# Mutating a minibinder against a PemK-like protein

The target is a PemK-like protein.

Target sequence: MIRMEFSVGDIFWLDVEFEDDSFSSKRRPSIIVGGTADELFVLVSTTSQPPSNSSSYYDQFKIPILNWRNNGFTKPSWVKGLFLLRYSSEYLISVVKPEDYIIKMDENSFNYLVNELEIIHGRNK

Starting binder sequence: MRATSEEANRIANVLIRIARERGEPVRYYLTLFPMAIADGLDQGTPAEVLEAIVRRLREKGLYEAARIFAAVLAEIRRQA

Here is the predicted structure of the unmutated complex.
């Protein structure tokens, strides 16, 4: 049995449910953006629904994925930046199969994403 | 010819810098770039791509966004 190894910048399909979505859960490209001191991975998930004219509370936190075509997306996509997801490596190994892996996000696109998440969440003193 | 990954990243980085310098909402204006690429405005040199984007934004009446992308175009031309 092949064991998946996860690292920052990895993009893969994952079933995710969001508070602002009427569906119970949905497979979405999701990105590892960091880890915690408790050995949890921090992830964000994505949507292909673009932000509207800034009228929605949740739309203001959508972060565009730069260079989406070269990061394995088939259409323009946004990170739902309000929602940070925390999973153990054991959980990810149990639900993410090798065929769910998409790509490692390019460094330029990843750096922009992390900078915007830091702005949204005010992380790190 | 479709713009390369490196050229797309260069345009995006200039756009981020200019929007920040002007105090503009970076995430919102930056959304317009990947959408333009999806609409097929990805042919030619970086300058030609930006010219097409500025033209499309003006046609849609999005004049403030067009002004920002025109500033990006001017910077890309200076870097050439």
């Amino acid at each position: 049995m092949i064991r998946m190894e996860f690292s920052v910048g990895d993009i893969f399909w994952l079933d995710v449910e969001f508070e602002d979505d009427s569906f119970s859960s949905k497979r979405r490209p999701s990105i590892i953006v960091g880890g915690t001191a408790d050995e949890l991975f921090v992830l964000v998930s994505t949507t292909s629904q673009p932000p509207s004219n800034s009228s929605s509370y949740y739309d203001q936190f959508k972060i565009p994925i730069l260079n989406w075509r070269n990061n394995g997306f088939t259409k323009p996509s946004w990170v739902k930046g309000l929602f940070l997801l925390r999973y153990s490596s054991e959980y990810l190994i149990s639900v993410v199969k090798p065929e769910d892996y998409i790509i490692k996000m390019d460094e330029n696109s990843f750096n922009y994403l992390v900078n915007e998440l830091e702005i949204i969440h005010g992380r790190n003193k | 010819m479709r713009a390369t990954s490196e050229e797309a990243n260069r345009i995006a980085n200039v756009l981020i810098r200019i929007a920040r310098e002007r105090g503009e909402p970076v995430r919102y204006y930056l959304t317009l770039f990947p959408m333009a690429i999806a609409d097929g405005l990805d042919q030619g040199t970086p300058a030609e791509v930006l010219e097409a984007i500025v033209r499309r934004l003006r046609e849609k009446g999005l004049y403030e966004a067009a002004r920002i992308f025109a500033a990006v175009l001017a910077e890309i031309r200076r870097q050439a």

All structures and binding effects described here are inferred by computation, and none has been observed in an experiment.

## Trial 1: A38G

Problem: What happens when A38G removes a methyl group from the binder's second helix?

Solution: The variant is predicted to bind worse than the starting design. A38 rests against target P76, whereas the glycine variant has no reliable pose. Losing that small nonpolar contact may matter, as may glycine's tendency to loosen a helix.

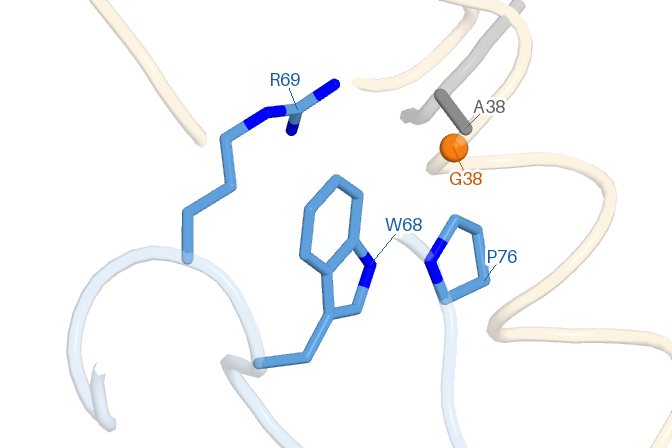
A38G beside target W68, R69 and P76, with the old side chain in gray, the new one in orange and target residues in blue. Throughout, dashed lines are the polar contacts of just the one model drawn; only those that persist from model to model count as bonds in the text.

## Trial 2: A38V

Problem: How does a larger side chain, A38V, fare at the same position?

Solution: It also ranks worse than the start. The binder cannot be placed with confidence, so valine's contacts are unknown. Its branched side chain may fit poorly where alanine meets target P76, and, like glycine, it favors a helix less than alanine does.

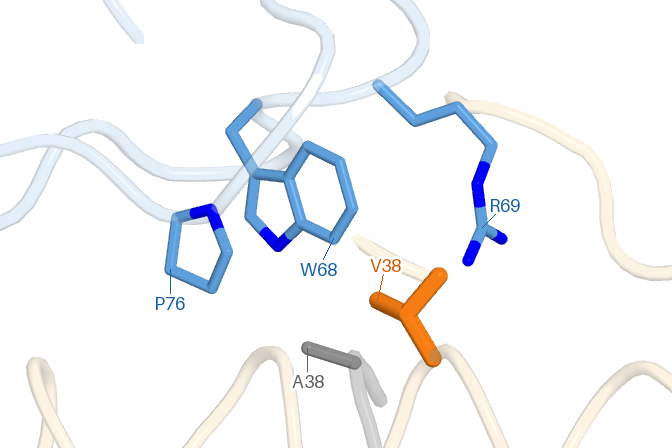
A38V laid onto the earlier design's pose, with target W68, R69 and P76.

## Trial 3: R2I and R20Q

Problem: What follows from replacing two binder arginines, with R2I in the opening loop and R20Q in the first helix?

Solution: The pair gives a predicted loss, so the starting design stays. R2 lies against target R69 despite their like charges, and R20 forms a salt bridge with target E116. No dependable pose emerges for the variant. Neutral glutamine cannot keep the salt bridge, which is a plausible cost, but either mutation could be responsible.

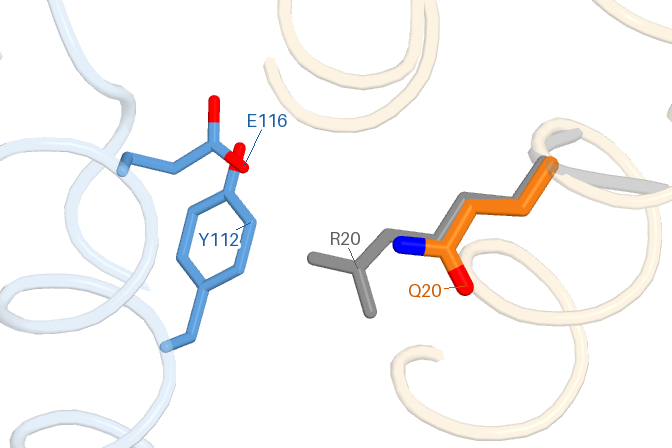
R20Q overlaid on the earlier design's pose, with target Y112 and E116.

## Trial 4: A8V

Problem: How does the binder respond when A8V adds nonpolar bulk to its first helix?

Solution: It is predicted to bind far better, and A8V is carried forward. A8 only grazes target N67, and V8 only grazes target L66. The larger changes lie elsewhere: binder I16 and F33 now pack against target L66, and binder T31 against target P64, while binder S5 loses its hydrogen bonds to target N67 and N70. Valine may act indirectly, settling the binder onto this hydrophobic patch.

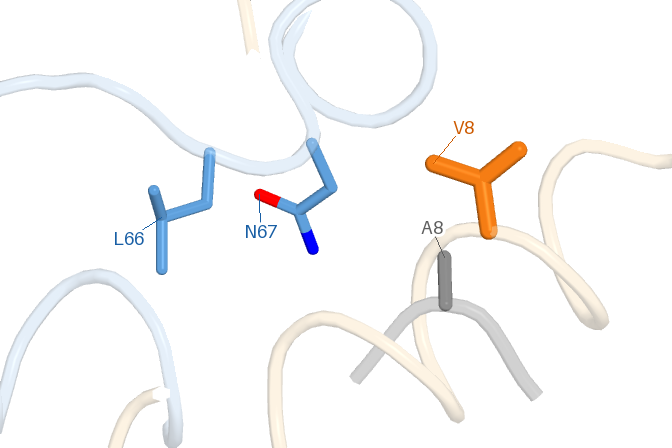
A8V with target L66 and N67.

## Trial 5: R2W

Problem: With V8 in place, what does an aromatic ring in the opening loop, R2W, do?

Solution: The result is a large predicted loss. R2 packs against target R69, which W2 hardly reaches. Binder S5 and R27 gain contacts, but the packing on target L66 and P64 that arrived with V8 disappears. Any relief from separating two positive charges seems too small to offset this.

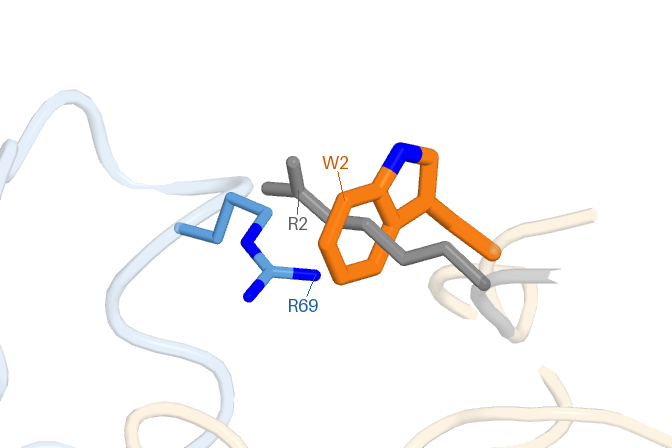
R2W with target R69.

## Trial 6: I16T and R27S

Problem: What if both helices receive a small polar residue, I16T in the first and R27S in the second?

Solution: This ranks far worse than the best design so far. I16 covers target L66 and Y112, and R27 pairs with the charge of target E116. The variant has no trustworthy pose. Threonine offers less hydrophobic surface and serine lacks arginine's reach and charge, so both could contribute.

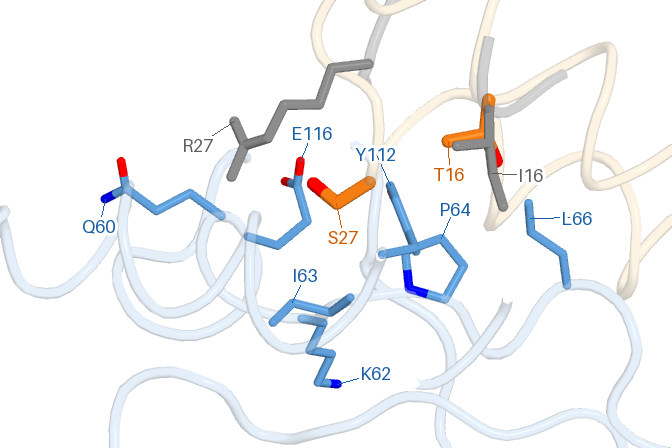
I16T and R27S laid onto the earlier design's pose, with target residues including Q60, L66, Y112 and E116.

## Trial 7: I37L and A38G

Problem: How do the neighboring mutations I37L and A38G fare together in the second helix?

Solution: The variant is predicted to bind far worse. Beforehand, I37 sits against target W68 and A38 against target P76; afterward, the binder's placement is uncertain. Reshaping one side chain while deleting the next may undermine this end of the interface. A38G ranks worse alone in trial 1, but its share of this loss is unknown.

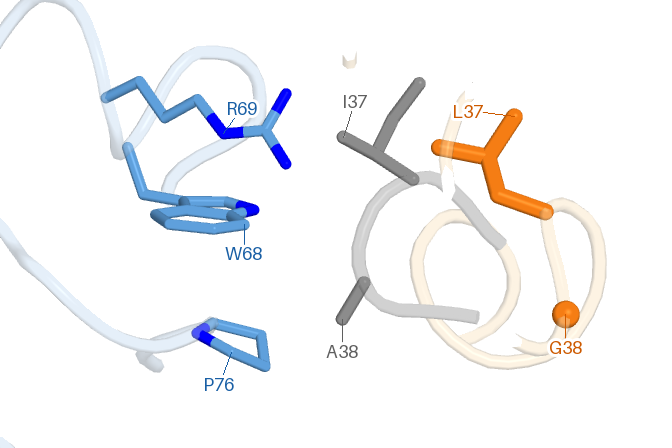
I37L and A38G superimposed on the earlier design's pose, with target W68, R69 and P76.

## Trial 8: A12T

Problem: What comes of A12T, which adds a branch and a hydroxyl in the first helix?

Solution: It brings a large predicted loss. A12 fits against target L66 and N67, while T12 keeps only L66. Binder S5 recovers its hydrogen bonds, but binder I16 and F33 come off target L66, and binder T31 off target P64. Threonine probably takes up too much room here and shifts the surrounding packing.

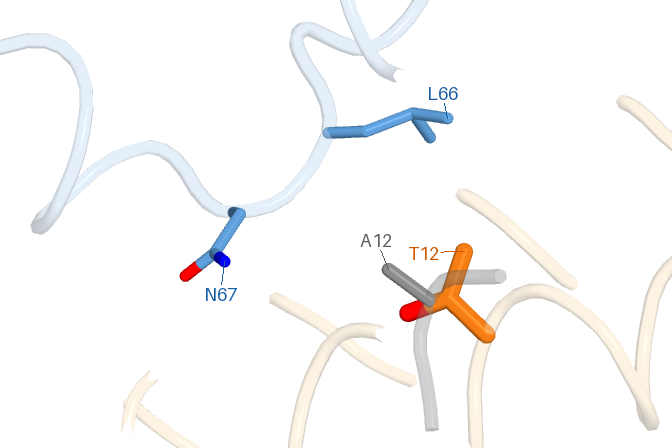
A12T with target L66 and N67.

## Trial 9: L15M and D42R

Problem: What is the effect of L15M in the first helix together with a charge reversal, D42R, in the loop after the second?

Solution: The pair ranks far worse. L15 only brushes target L66, whereas D42 makes a salt bridge with target R69. Arginine would turn that attraction into repulsion, a likely explanation, although the variant yields no reliable pose and neither mutation is tested alone.

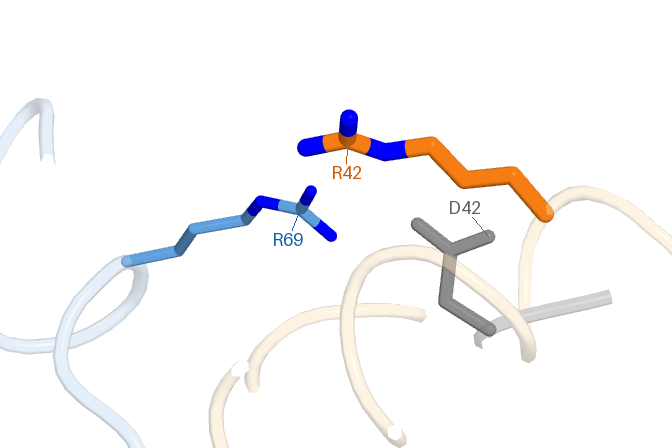
D42R laid onto the earlier design's pose, with target R69.

## Trial 10: I37Q

Problem: What happens when I37Q trades a hydrophobic side chain for an amide in the second helix?

Solution: There is a large predicted gain, and the best design so far now carries A8V and I37Q. Like isoleucine, Q37 packs against target W68, but it also hydrogen-bonds to the backbone of target L66. Binder S5 regains its bonds to target N67 and N70, although binder T31 and P34 lose their packing on target P64. Glutamine seems to suit the site because its carbon stem preserves the packing while its tip satisfies a backbone polar group.

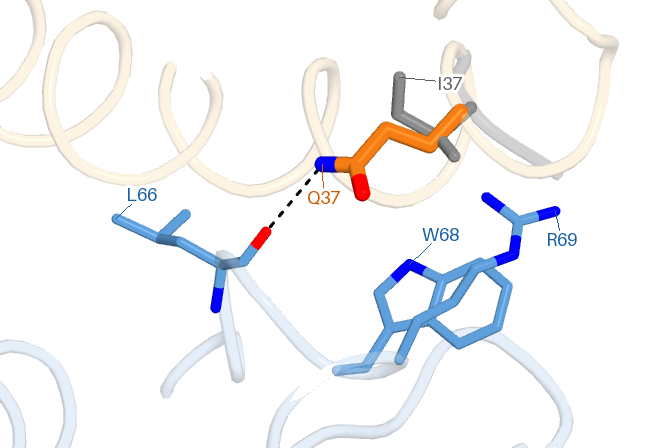
I37Q with target L66, W68 and R69.

## Trial 11: R27T and Y28E

Problem: How does the design fare when R27T and Y28E make the second helix more negative?

Solution: It is predicted to bind far worse. R27 forms a salt bridge with target E116, hydrogen-bonds to the backbone of target Q60 and lies along target I63 and I120. T27 merely skims target K62 and P64. Y28 has only a glancing contact with target N53, and E28 has no lasting partner. The contacts point toward the loss of arginine, though the trial does not isolate it.

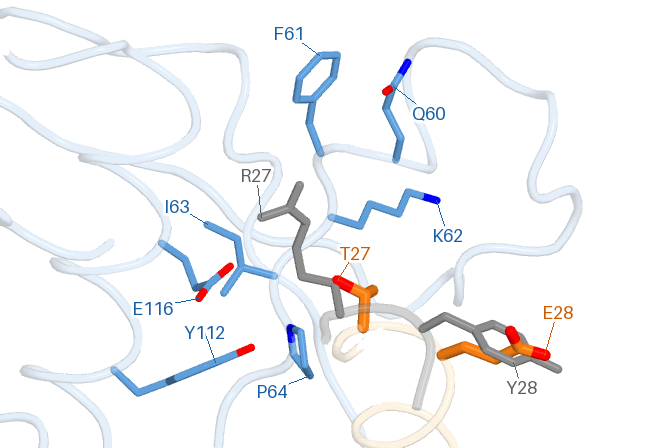
R27T and Y28E with target residues including Q60, K62, I63, P64 and E116.

## Trial 12: L30F

Problem: What does exchanging leucine for an aromatic ring, L30F, do in the second helix?

Solution: The variant ranks worse. L30 packs against target Y112, while F30 makes only faint contact with target P64, L66 and Y112. The flat, rigid ring apparently matches this surface less well, so its extra size buys no extra packing.

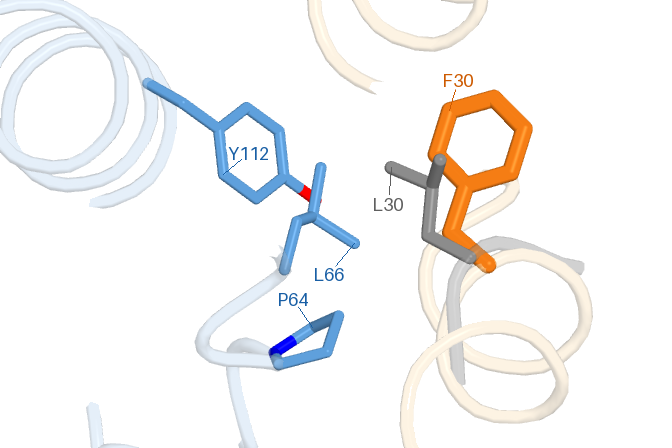
L30F with target P64, L66 and Y112.

## Trial 13: S5Q and Q37L

Problem: What results from lengthening a polar residue in the first helix, S5Q, while making one in the second nonpolar, Q37L?

Solution: The predicted loss is large. Q5 keeps the backbone hydrogen bond with target N67 and the contacts with target N70, but lacks serine's additional bond to N67. L37 cannot bond to the backbone of target L66 as Q37 does, and only grazes target L66, W68 and R69. This fits a role for the amide at position 37, though S5Q may share the cost.

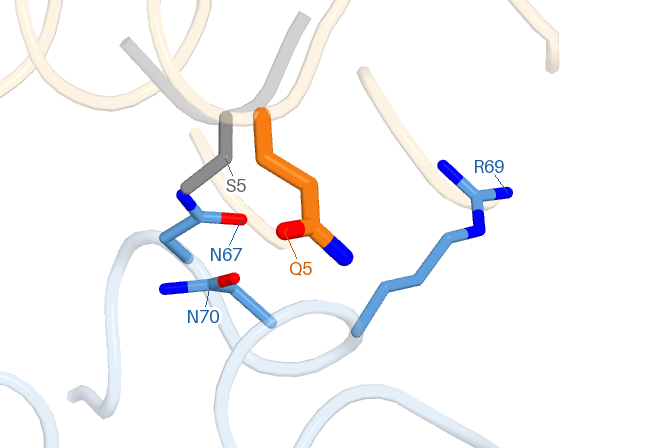
S5Q with target N67, R69 and N70.

## Trial 14: R2Y and N9R

Problem: What if R2Y removes an arginine from the opening loop and N9R adds one to the first helix?

Solution: The combination ranks far worse. Y2 still leans on target R69. R9 gives up asparagine's hydrogen bond to target N67, instead bonding to the backbone of target N108 and reaching target Y112. Binder S5 gains a bond to target D106 but loses its backbone bond to target N67 and its hold on target N70. Disturbing this polar network may outweigh the new contacts, but the two mutations' effects cannot be separated.

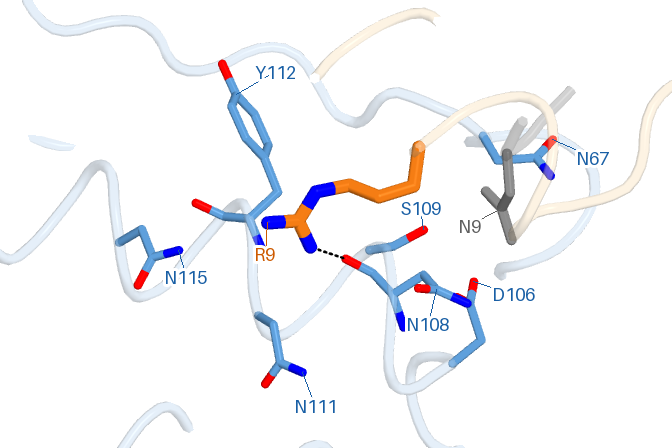
N9R with target residues including N67, D106, N108 and Y112.

## Trial 15: Y28S and L30N

Problem: How do two small polar replacements in the second helix, Y28S and L30N, affect the design?

Solution: The variant is predicted to bind far worse. Y28 scarcely meets target N53, while L30 rests on target Y112, and the new residues' contacts are unknown because no convincing pose is found. Putting asparagine against a hydrophobic surface is a plausible penalty, with an unknown contribution from Y28S.

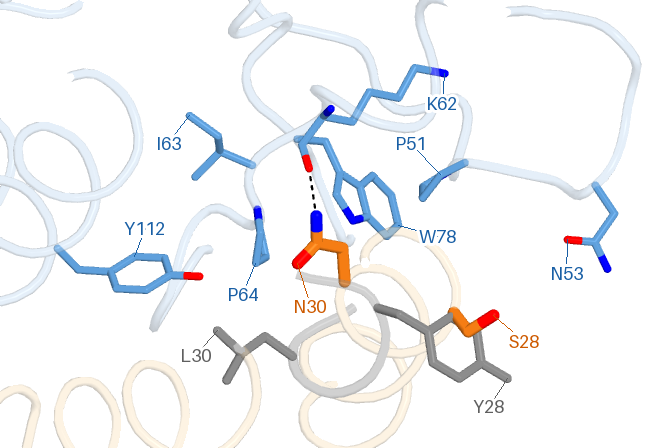
Y28S and L30N with target residues including N53, P64, W78 and Y112.

## Trial 16: P34V and A38G

Problem: What happens when P34V and A38G change positions one turn apart in the second helix?

Solution: The pair ranks better, and both join A8V and I37Q in the best design so far. P34 packs against target L66; V34 extends this to target P64, W68 and W78 and keeps the backbone hydrogen bond to W68. G38 only brushes target W68 and P76, giving up alanine's packing on the latter. Binder L30 gains target P64, while binder N9, I16 and R27 shed some packing. Valine's broader hydrophobic fit may explain the predicted gain, since earlier variants with A38G rank worse, but P34V is not tested alone.

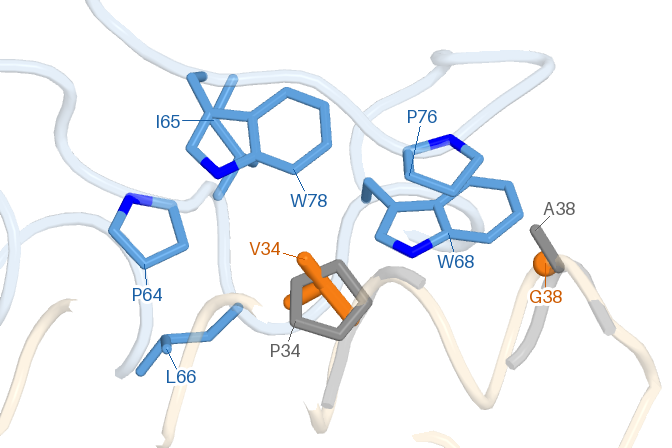
P34V and A38G with target residues including P64, L66, W68, P76 and W78.

## Trial 17: S5H and V34H

Problem: What follows from placing a histidine in each of the first two helices, with S5H and V34H?

Solution: This is a predicted loss. H5 lies against target R69 and N70 and keeps the backbone bond to target N67, but loses serine's other hydrogen bonds. H34 swaps packing on target L66 for P76 and bonds to the backbone of target I65 and S77, while binder M35 leaves target W78. The missing serine bonds or the cost of burying a polar ring could each outweigh these additions.

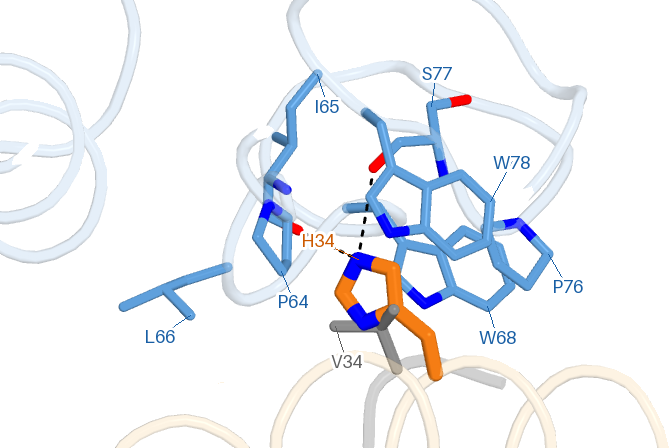
V34H with target residues including I65, W68, P76, S77 and W78.

## Trial 18: V34M

Problem: How does a longer, flexible hydrophobic side chain, V34M, compare at this second-helix position?

Solution: It ranks about the same, so V34 stays. Both residues pack against target P64, W68 and W78. M34 adds target I65 and P76 but loses target L66 and the backbone hydrogen bond to W68. The exchanges appear to balance, suggesting that the site accepts more than one nonpolar shape.

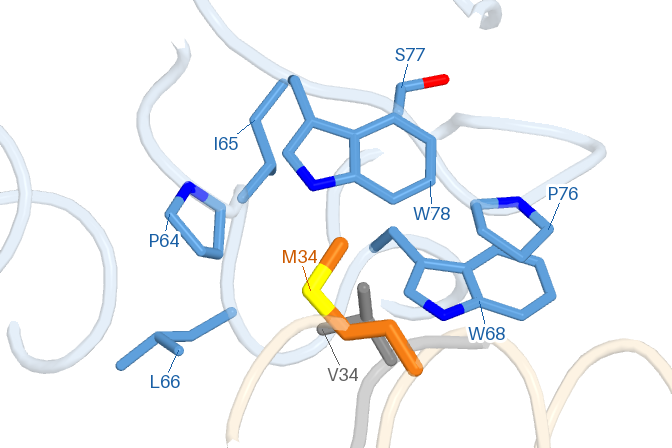
V34M with target residues including P64, I65, L66, W68, P76 and W78.

## The final design

The overall best design carries A8V, P34V, I37Q and A38G. It is predicted to bind far better than the start, and its interface is modelled with confidence.

Final binder sequence: MRATSEEVNRIANVLIRIARERGEPVRYYLTLFVMAQGDGLDQGTPAEVLEAIVRRLREKGLYEAARIFAAVLAEIRRQA

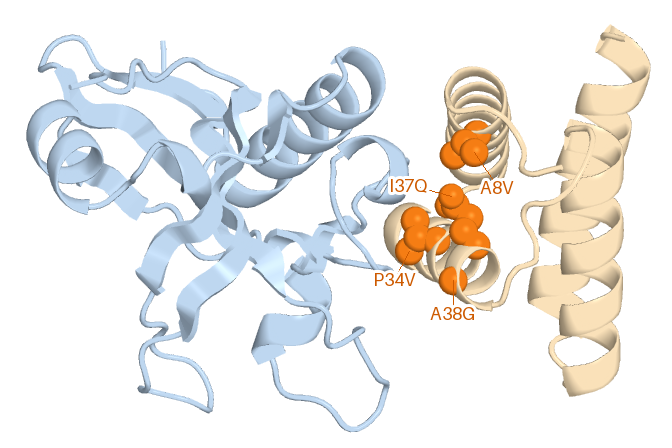
The whole final complex, with the target in pale blue, the binder in pale orange and side chains that differ from the start as orange spheres.

## What this target wants from a binder

The predictions favor close nonpolar packing over target P64, L66, W68, W78 and Y112. On the binder's first helix, that means valine at 8, a small alanine at 12 and isoleucine at 16. On the second, it means leucine at 30 and valine or methionine at 34, with T31 and M35 against target W78. Position 37 favors glutamine, which both packs on target W68 and bonds to the target's backbone.

Around this core, the best-ranked design uses short polar residues, S5, N9 and N13, to hydrogen-bond with target N67, N70, D106 and N108. Binder R20 and R27 pair with target E116, and binder D42 with target R69. Support for these polar and charged positions, and for I16, T31 and M35, comes only from modelled contacts or paired mutations, so their individual importance is less certain.

The predictions disfavor threonine at binder position 12 and aromatic replacements at 2 and 30, along with variants that remove the salt bridges or put small polar residues at 16 or 30. Position 38 depends on context: valine and glycine each rank below alanine alone, and glycine appears in a better-ranked design only once Q37 is present and P34 is replaced.